Engineer: The target is the DNA-binding protein YbaB from Actinomycetes, possibly just one domain: MDSAGFTDPEVAEMVEHLTRQQEEIAQVQRSVEAMLVKGSSRGREVVATVRGTGELAEVSIDPAALRRFDAHDLGTVVTEAVNDARRRLAKASEARFAPLLAVADRLA

The starting nanobody, numbered sequentially like the target: QVQLVESGGGLVQAGDSLRLSCAASGRTSGTNSMGWFRQALGKEREFVAVITSSGDTTYYTDSVKGRFTISRDNAKNTVYLQMNSLKPEDTAVYYCARTDLYRTSGGRYVLSKIYWGQGTQVTVSS

Structure prediction before any mutation:
Amino acid sequence: MDSAGFTDPEVAEMVEHLTRQQEEIAQVQRSVEAMLVKGSSRGREVVATVRGTGELAEVSIDPAALRRFDAHDLGTVVTEAVNDARRRLAKASEARFAPLLAVADRLA
Amino acid sequence: QVQLVESGGGLVQAGDSLRLSCAASGRTSGTNSMGWFRQALGKEREFVAVITSSGDTTYYTDSVKGRFTISRDNAKNTVYLQMNSLKPEDTAVYYCARTDLYRTSGGRYVLSKIYWGQGTQVTVSS
């Protein structure tokens, strides 16, 4: 039995389309969330790892850095590494989502 | 609200070059991918090219690879399509498109709807 909005073929097609669109986005989202992205300080004394979610997962410090830098300078070097990891994450995430534009009109 | 204005279309001969521009205005959150689609008379709109917010990553449909180049100037909020070695098959209305990518507080990425320009006609005569 047809009612406005429930059994209309155009509404059913729209719902199927939106479902497929959300699954495409979710698949890319899962791919991005599974990433681990590393960044480093300019001198490579510190390597930071961020998760695809943006969460900082690990900071690895070369023991020699502890003898070379005081606490303030070490904090600066760690910040360099974290910021580098976040820039790389942003770039990688954009690259994974960009192809969705190519199919978005077809999915509309 | 995002507004997209294309320019640079026209009538050219096969083998010629043409450069399309798309100026974006309005504020959105997050980063954006921008691209070009085209629609020939009697055909469905088809993807041509896309470029990421940074400009570092591009994708092209097979029929234009090696002939078309997408680029962007973020200071001008403008994306370009350089079309070389044009063929009559490239005749179409060319549409600029934009989608924004943003991150929710829960860490999920969300794409906006596609924002479309009004289109610019490119006609390539043999």

Analyst: Every structure and binding outcome here is computed rather than measured.

Engineer: I'm planning to introduce T99→Q, Y109→T and V110→N in the nanobody's CDR3. What happens to binding?

Analyst: Predicted binding increases, making this the current lead. The start has no reliable pose. Now T109 rests on target F97 and makes a backbone hydrogen bond with target Q29, while Q99 and N110 graze target L101 and I25, respectively. No single edit can take the credit.

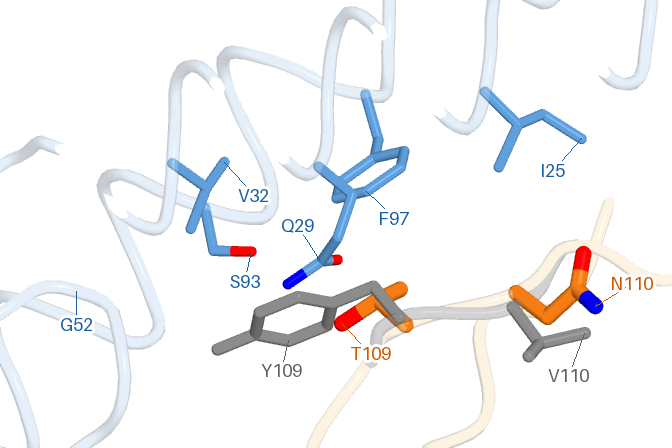
Y109→T and V110→N near target I25, Q29 and F97, with old side chains gray, new ones orange and target residues blue. Here and below, any dashes link polar atoms that lie close in one sampled model; the text goes by what most predictions agree on, which may be fewer bonds.

Engineer: Does a candidate with D56→Y, Q99→Y, T109→V and N110→W bind better or worse than the current lead?

Analyst: Far worse in the prediction, with no dependable pose. Tyrosine cannot keep CDR2 D56's salt bridge to target K91, and the bulkier residues at 99 and 110 may crowd the interface.

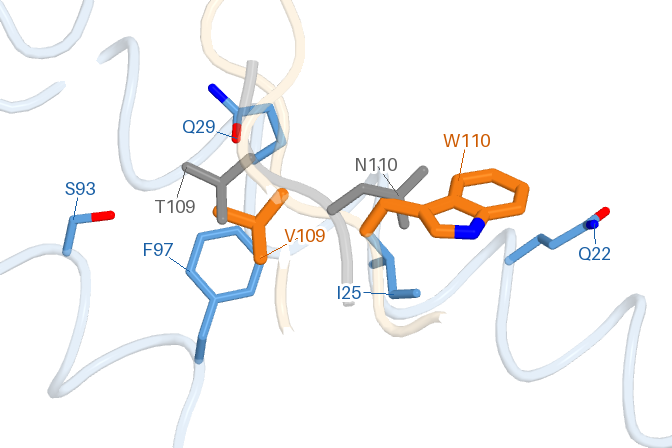
T109→V and N110→W overlaid on the lead's pose, near target I25, Q29 and F97.

Engineer: Would you keep or drop S53→N, Y59→F and R108→K?

Analyst: Drop them; predicted binding suffers badly and the pose becomes uncertain. In the lead, S53 has a backbone hydrogen bond with target E94, Y59 hydrogen-bonds to target A95's backbone, and R108 lies against target Q29. Phenylalanine lacks Y59's hydroxyl, but any of the edits could be responsible.

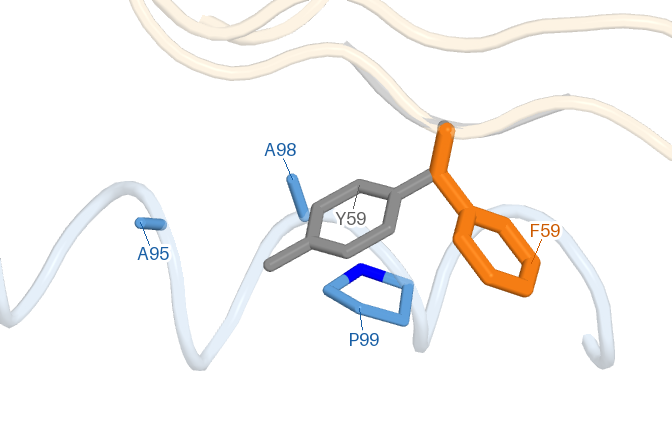
Y59→F overlaid on the lead's pose, beside target A95, A98 and P99.

Engineer: What happens with T31→S in CDR1 and V50→I in CDR2?

Analyst: Predicted binding falls sharply, leaving no trustworthy pose. The lead's T31 sits against target E94, and V50 against target A98 and L101. These contacts don't explain why such conservative edits cost so much.

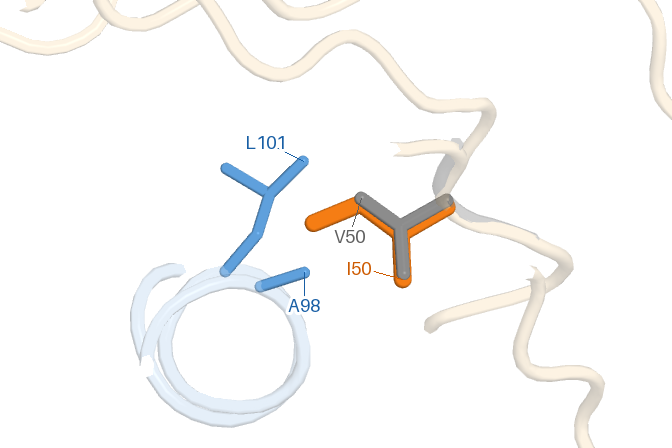
V50→I overlaid on the lead's pose, beside target A98 and L101.

Engineer: Is T31→V with S54→T better or worse?

Analyst: Much worse, as modelled, with no settled pose. Valine removes a hydroxyl beside the target's acidic E94, and threonine adds a branch where S54 brushes target K91 and E94. Either might fit this charged patch poorly.

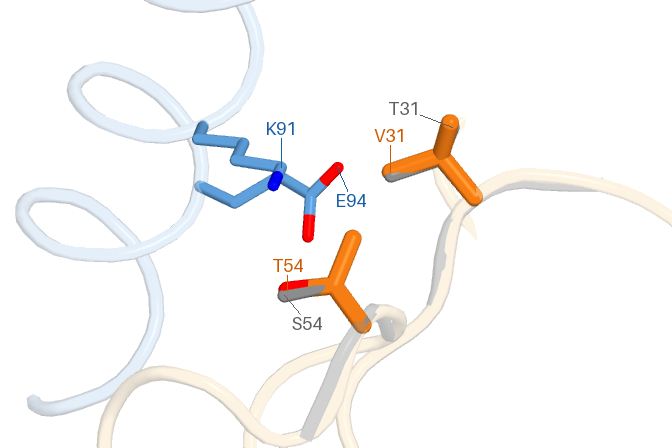
T31→V and S54→T overlaid on the lead's pose, near target K91 and E94.

Engineer: Keep or drop S54→Q, Y59→W and G107→L?

Analyst: Drop them; computed binding suffers heavily and no clear pose emerges. All three add bulk, perhaps too much: at S54 near target E94, at Y59 against target A98 and P99, and at G107 beside target Q29.

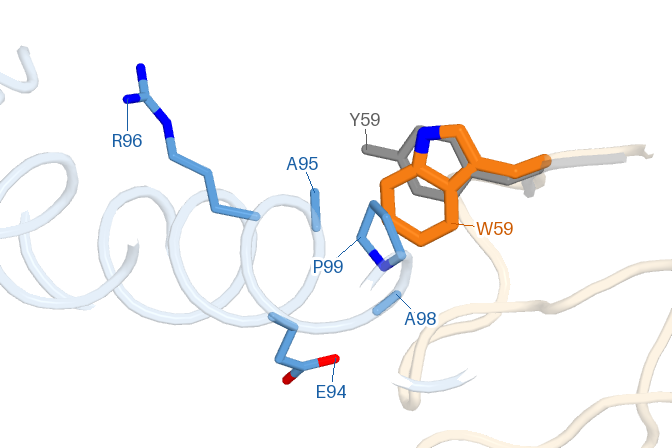
Y59→W overlaid on the lead's pose, near target A95, A98 and P99.

Engineer: Suppose I introduce S54→R, R108→Y and I114→E?

Analyst: Expected binding decreases steeply, without a reliable pose. The lead's I114 packs against target L101 and A104, a hydrophobic spot that probably disfavors glutamate. Arginine near target K91, or replacing R108 against target Q29, could also contribute.

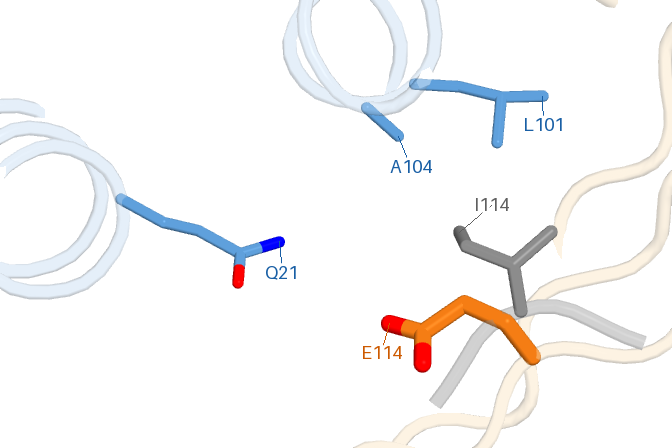
I114→E overlaid on the lead's pose, near target L101 and A104.

Engineer: Better or worse with S54→D, Y59→F and R108→S?

Analyst: Neither; predicted binding is about the same, so the lead stands. D54 brings like charge near target E94, and S108 only skims target Q29. F59 loses the hydrogen bond to target A95 but still covers target A98 and P99, suggesting the hydroxyl is dispensable.

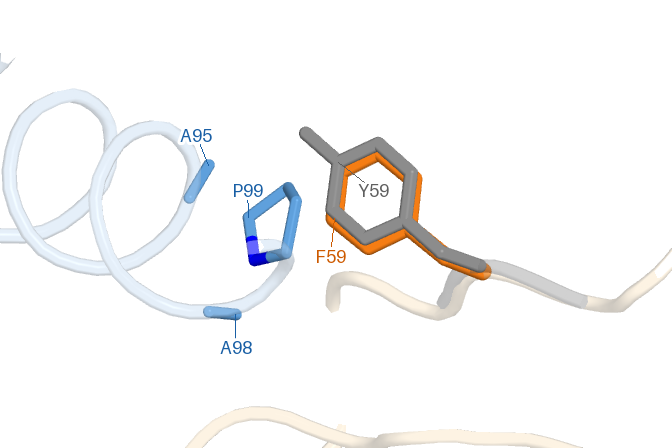
Y59→F beside target A95, A98 and P99.

Engineer: Would you keep T31→S, Y59→F, Y102→L and T104→D?

Analyst: Keep them; predicted binding improves, and this becomes the current lead. S31 adds a hydrogen bond to target E94, S53 trades its backbone bond to E94 for a side-chain one, and N110 now bonds to target Q29. These may outweigh F59 losing steady contact. CDR3 positions 102 and 104 make no lasting contact before or after.

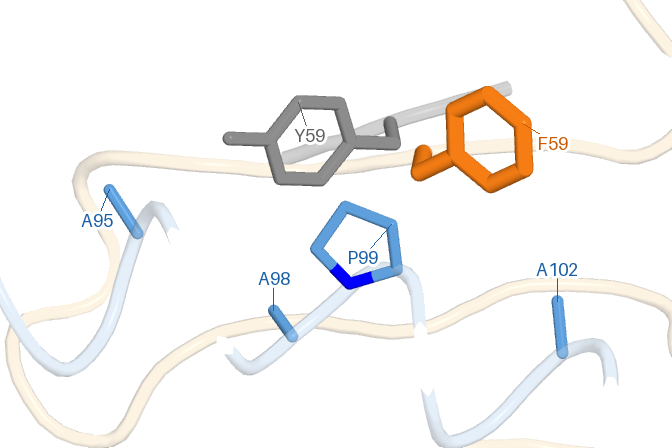
Y59→F near target A95, A98, P99 and A102.

Engineer: What if I introduce F59→Y, Q99→R, L102→Y and T109→Y?

Analyst: Predicted binding decreases, although contacts grow. Y59 regains target A98 and P99, R99 bonds to target L100's backbone, and Y109 extends from target F97 to V32 and S93. Y102 stays clear. However, S53 reverts to its backbone bond and N110 loses its bond to target Q29, which may matter more.

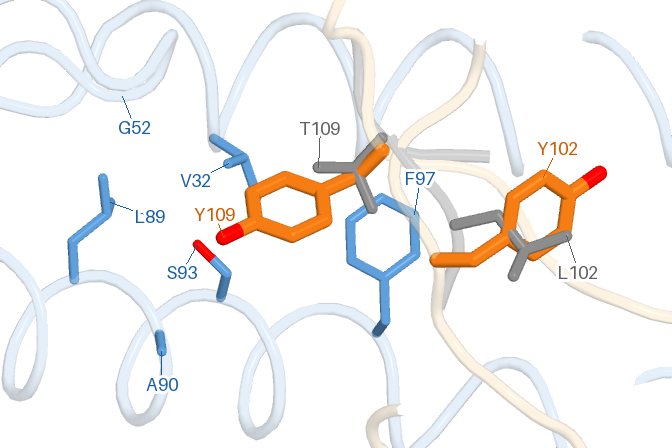
T109→Y and L102→Y with target V32, S93 and F97.

Engineer: Is V50→I with K113→P better or worse?

Analyst: Better; modelled binding improves, making this the current lead. The longer I50 keeps target L101 and reaches target A102, both suitably hydrophobic, while S54 gains a hydrogen bond to target E94. Position 113 has no steady contact either way, though proline might stiffen CDR3. V50→I also appeared in a poor candidate, so its context seems to matter.

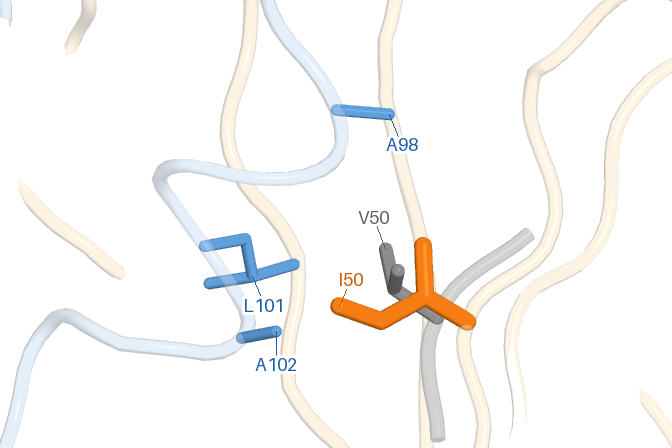
V50→I beside target A98, L101 and A102.

Engineer: Keep or drop I50→W, T52→F, S54→E and T109→M?

Analyst: Drop them; predicted binding suffers greatly and the pose is unresolved. Large rings may not fit where I50 meets target L101 and T52 meets target E94. Glutamate also replaces S54's hydrogen-bonding hydroxyl with a charge like E94's. Methionine's effect beside target F97 is unclear.

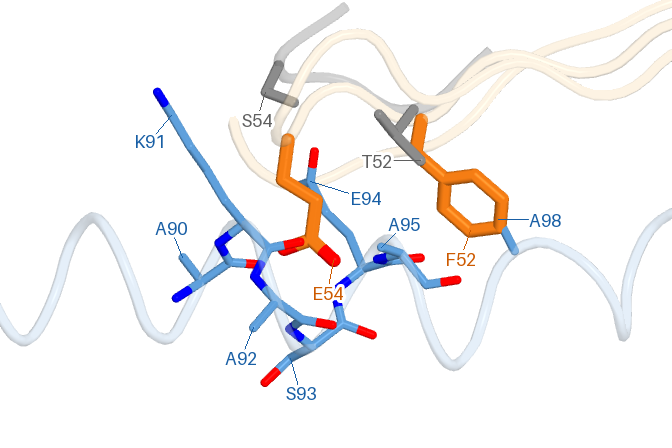
T52→F and S54→E overlaid on the lead's pose, near target K91, E94 and A98.

Engineer: What happens with N32→S, S33→V and L111→K?

Analyst: Computed binding plunges, with no convincing pose. The lead's L111 nestles among target I25, F97 and L100, where a charged lysine probably fits badly. The CDR1 edits could contribute too, since N32 grazes target E94 and S33 contacts target A98.

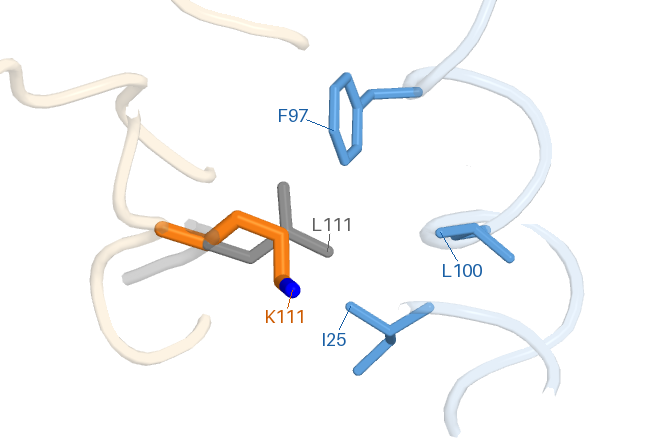
L111→K overlaid on the lead's pose, among target I25, F97 and L100.

Engineer: Better or worse with I50→A, T52→P, D56→E and T109→L?

Analyst: Neither; predicted binding is similar, so the lead stays. E56 preserves the salt bridge to target K91, and L109 keeps threonine's contacts. A50 loses target A102, while P52 adds target A98. Binder R103 gains target G52 and T53, perhaps offsetting the loss of R45's salt bridge to target D105 and an S54 hydrogen bond to target E94.

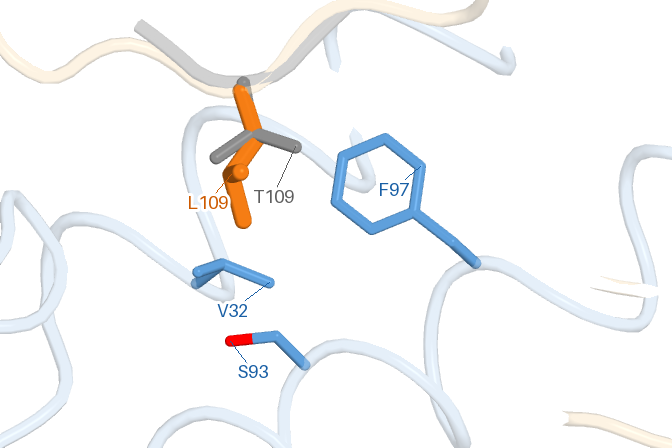
T109→L near target V32, S93 and F97.

Engineer: Would you keep S31→G, I50→L, L101→T and L111→M?

Analyst: Drop them; expected binding suffers severely, and no firm pose remains. Glycine removes S31's bond to target E94, and threonine shortens binder L101, which lies against target S93, E94 and F97. The other edits reshape hydrophobic contacts with target L101 and F97. The cause can't be singled out.

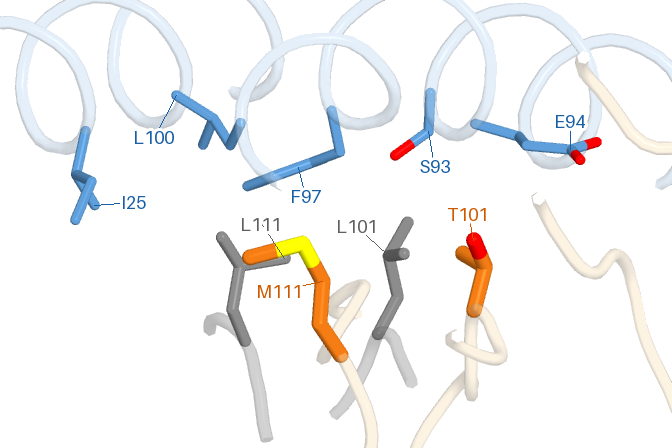
L111→M and L101→T overlaid on the lead's pose, near target I25, E94, F97 and L100.

Engineer: And if I introduce S33→L, I50→V, D56→S and T109→Y?

Analyst: Predicted binding decreases greatly. L33 and Y109 touch more of the surface around target F97, and V50 trades target A102 for A98. But S56 loses the salt bridge to target K91, S54 its bonds to target E94, and N110 its bond to target Q29. Extra packing apparently doesn't compensate.

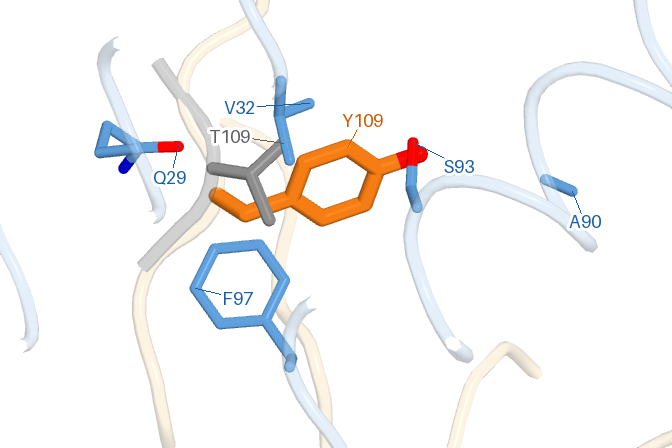
T109→Y near target Q29, V32, S93 and F97.

Engineer: Which design is best overall?

Analyst: The current lead, carrying T31→S, V50→I, Y59→F, T99→Q, Y102→L, T104→D, Y109→T, V110→N and K113→P. It is predicted to bind far better than the start, with moderate confidence in its interface: QVQLVESGGGLVQAGDSLRLSCAASGRTSGSNSMGWFRQALGKEREFVAIITSSGDTTFYTDSVKGRFTISRDNAKNTVYLQMNSLKPEDTAVYYCARQDLLRDSGGRTNLSPIYWGQGTQVTVSS

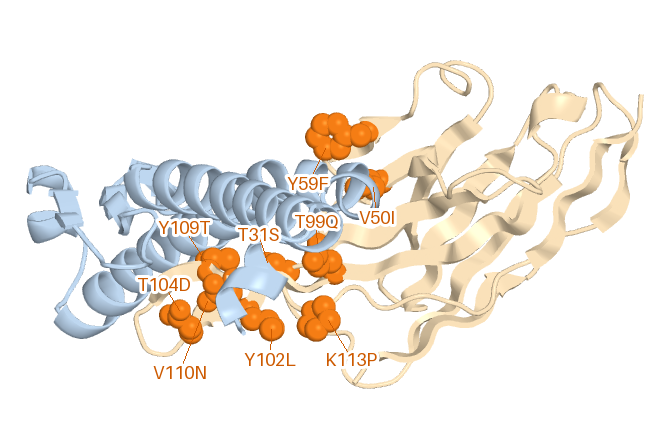
The final complex, with the target pale blue, the binder pale orange and changed side chains as orange spheres.

Engineer: What does this target want from a binder?

Analyst: The predictions favor hydrophobic packing on its helices, bordered by polar contacts. Binder L101 and L111 cover target F97, while F37, I50 and I114 meet target L101, and F59, in the final model, lies on target A98 and P99.

Small hydroxyl residues at binder 31, 53 and 54 hydrogen-bond to target E94. An acid at 56 pairs with target K91, and R45 and R108 pair with target D105 and E33. Target Q29 bonds with N110 and the backbone of 109, where threonine or leucine is accommodated.

Since edits came in groups, the cautions are inferences: avoid charges at binder 111 and 114, bulky residues at 50, 52 and 54, tyrosine at 109, and losing the acid at 56.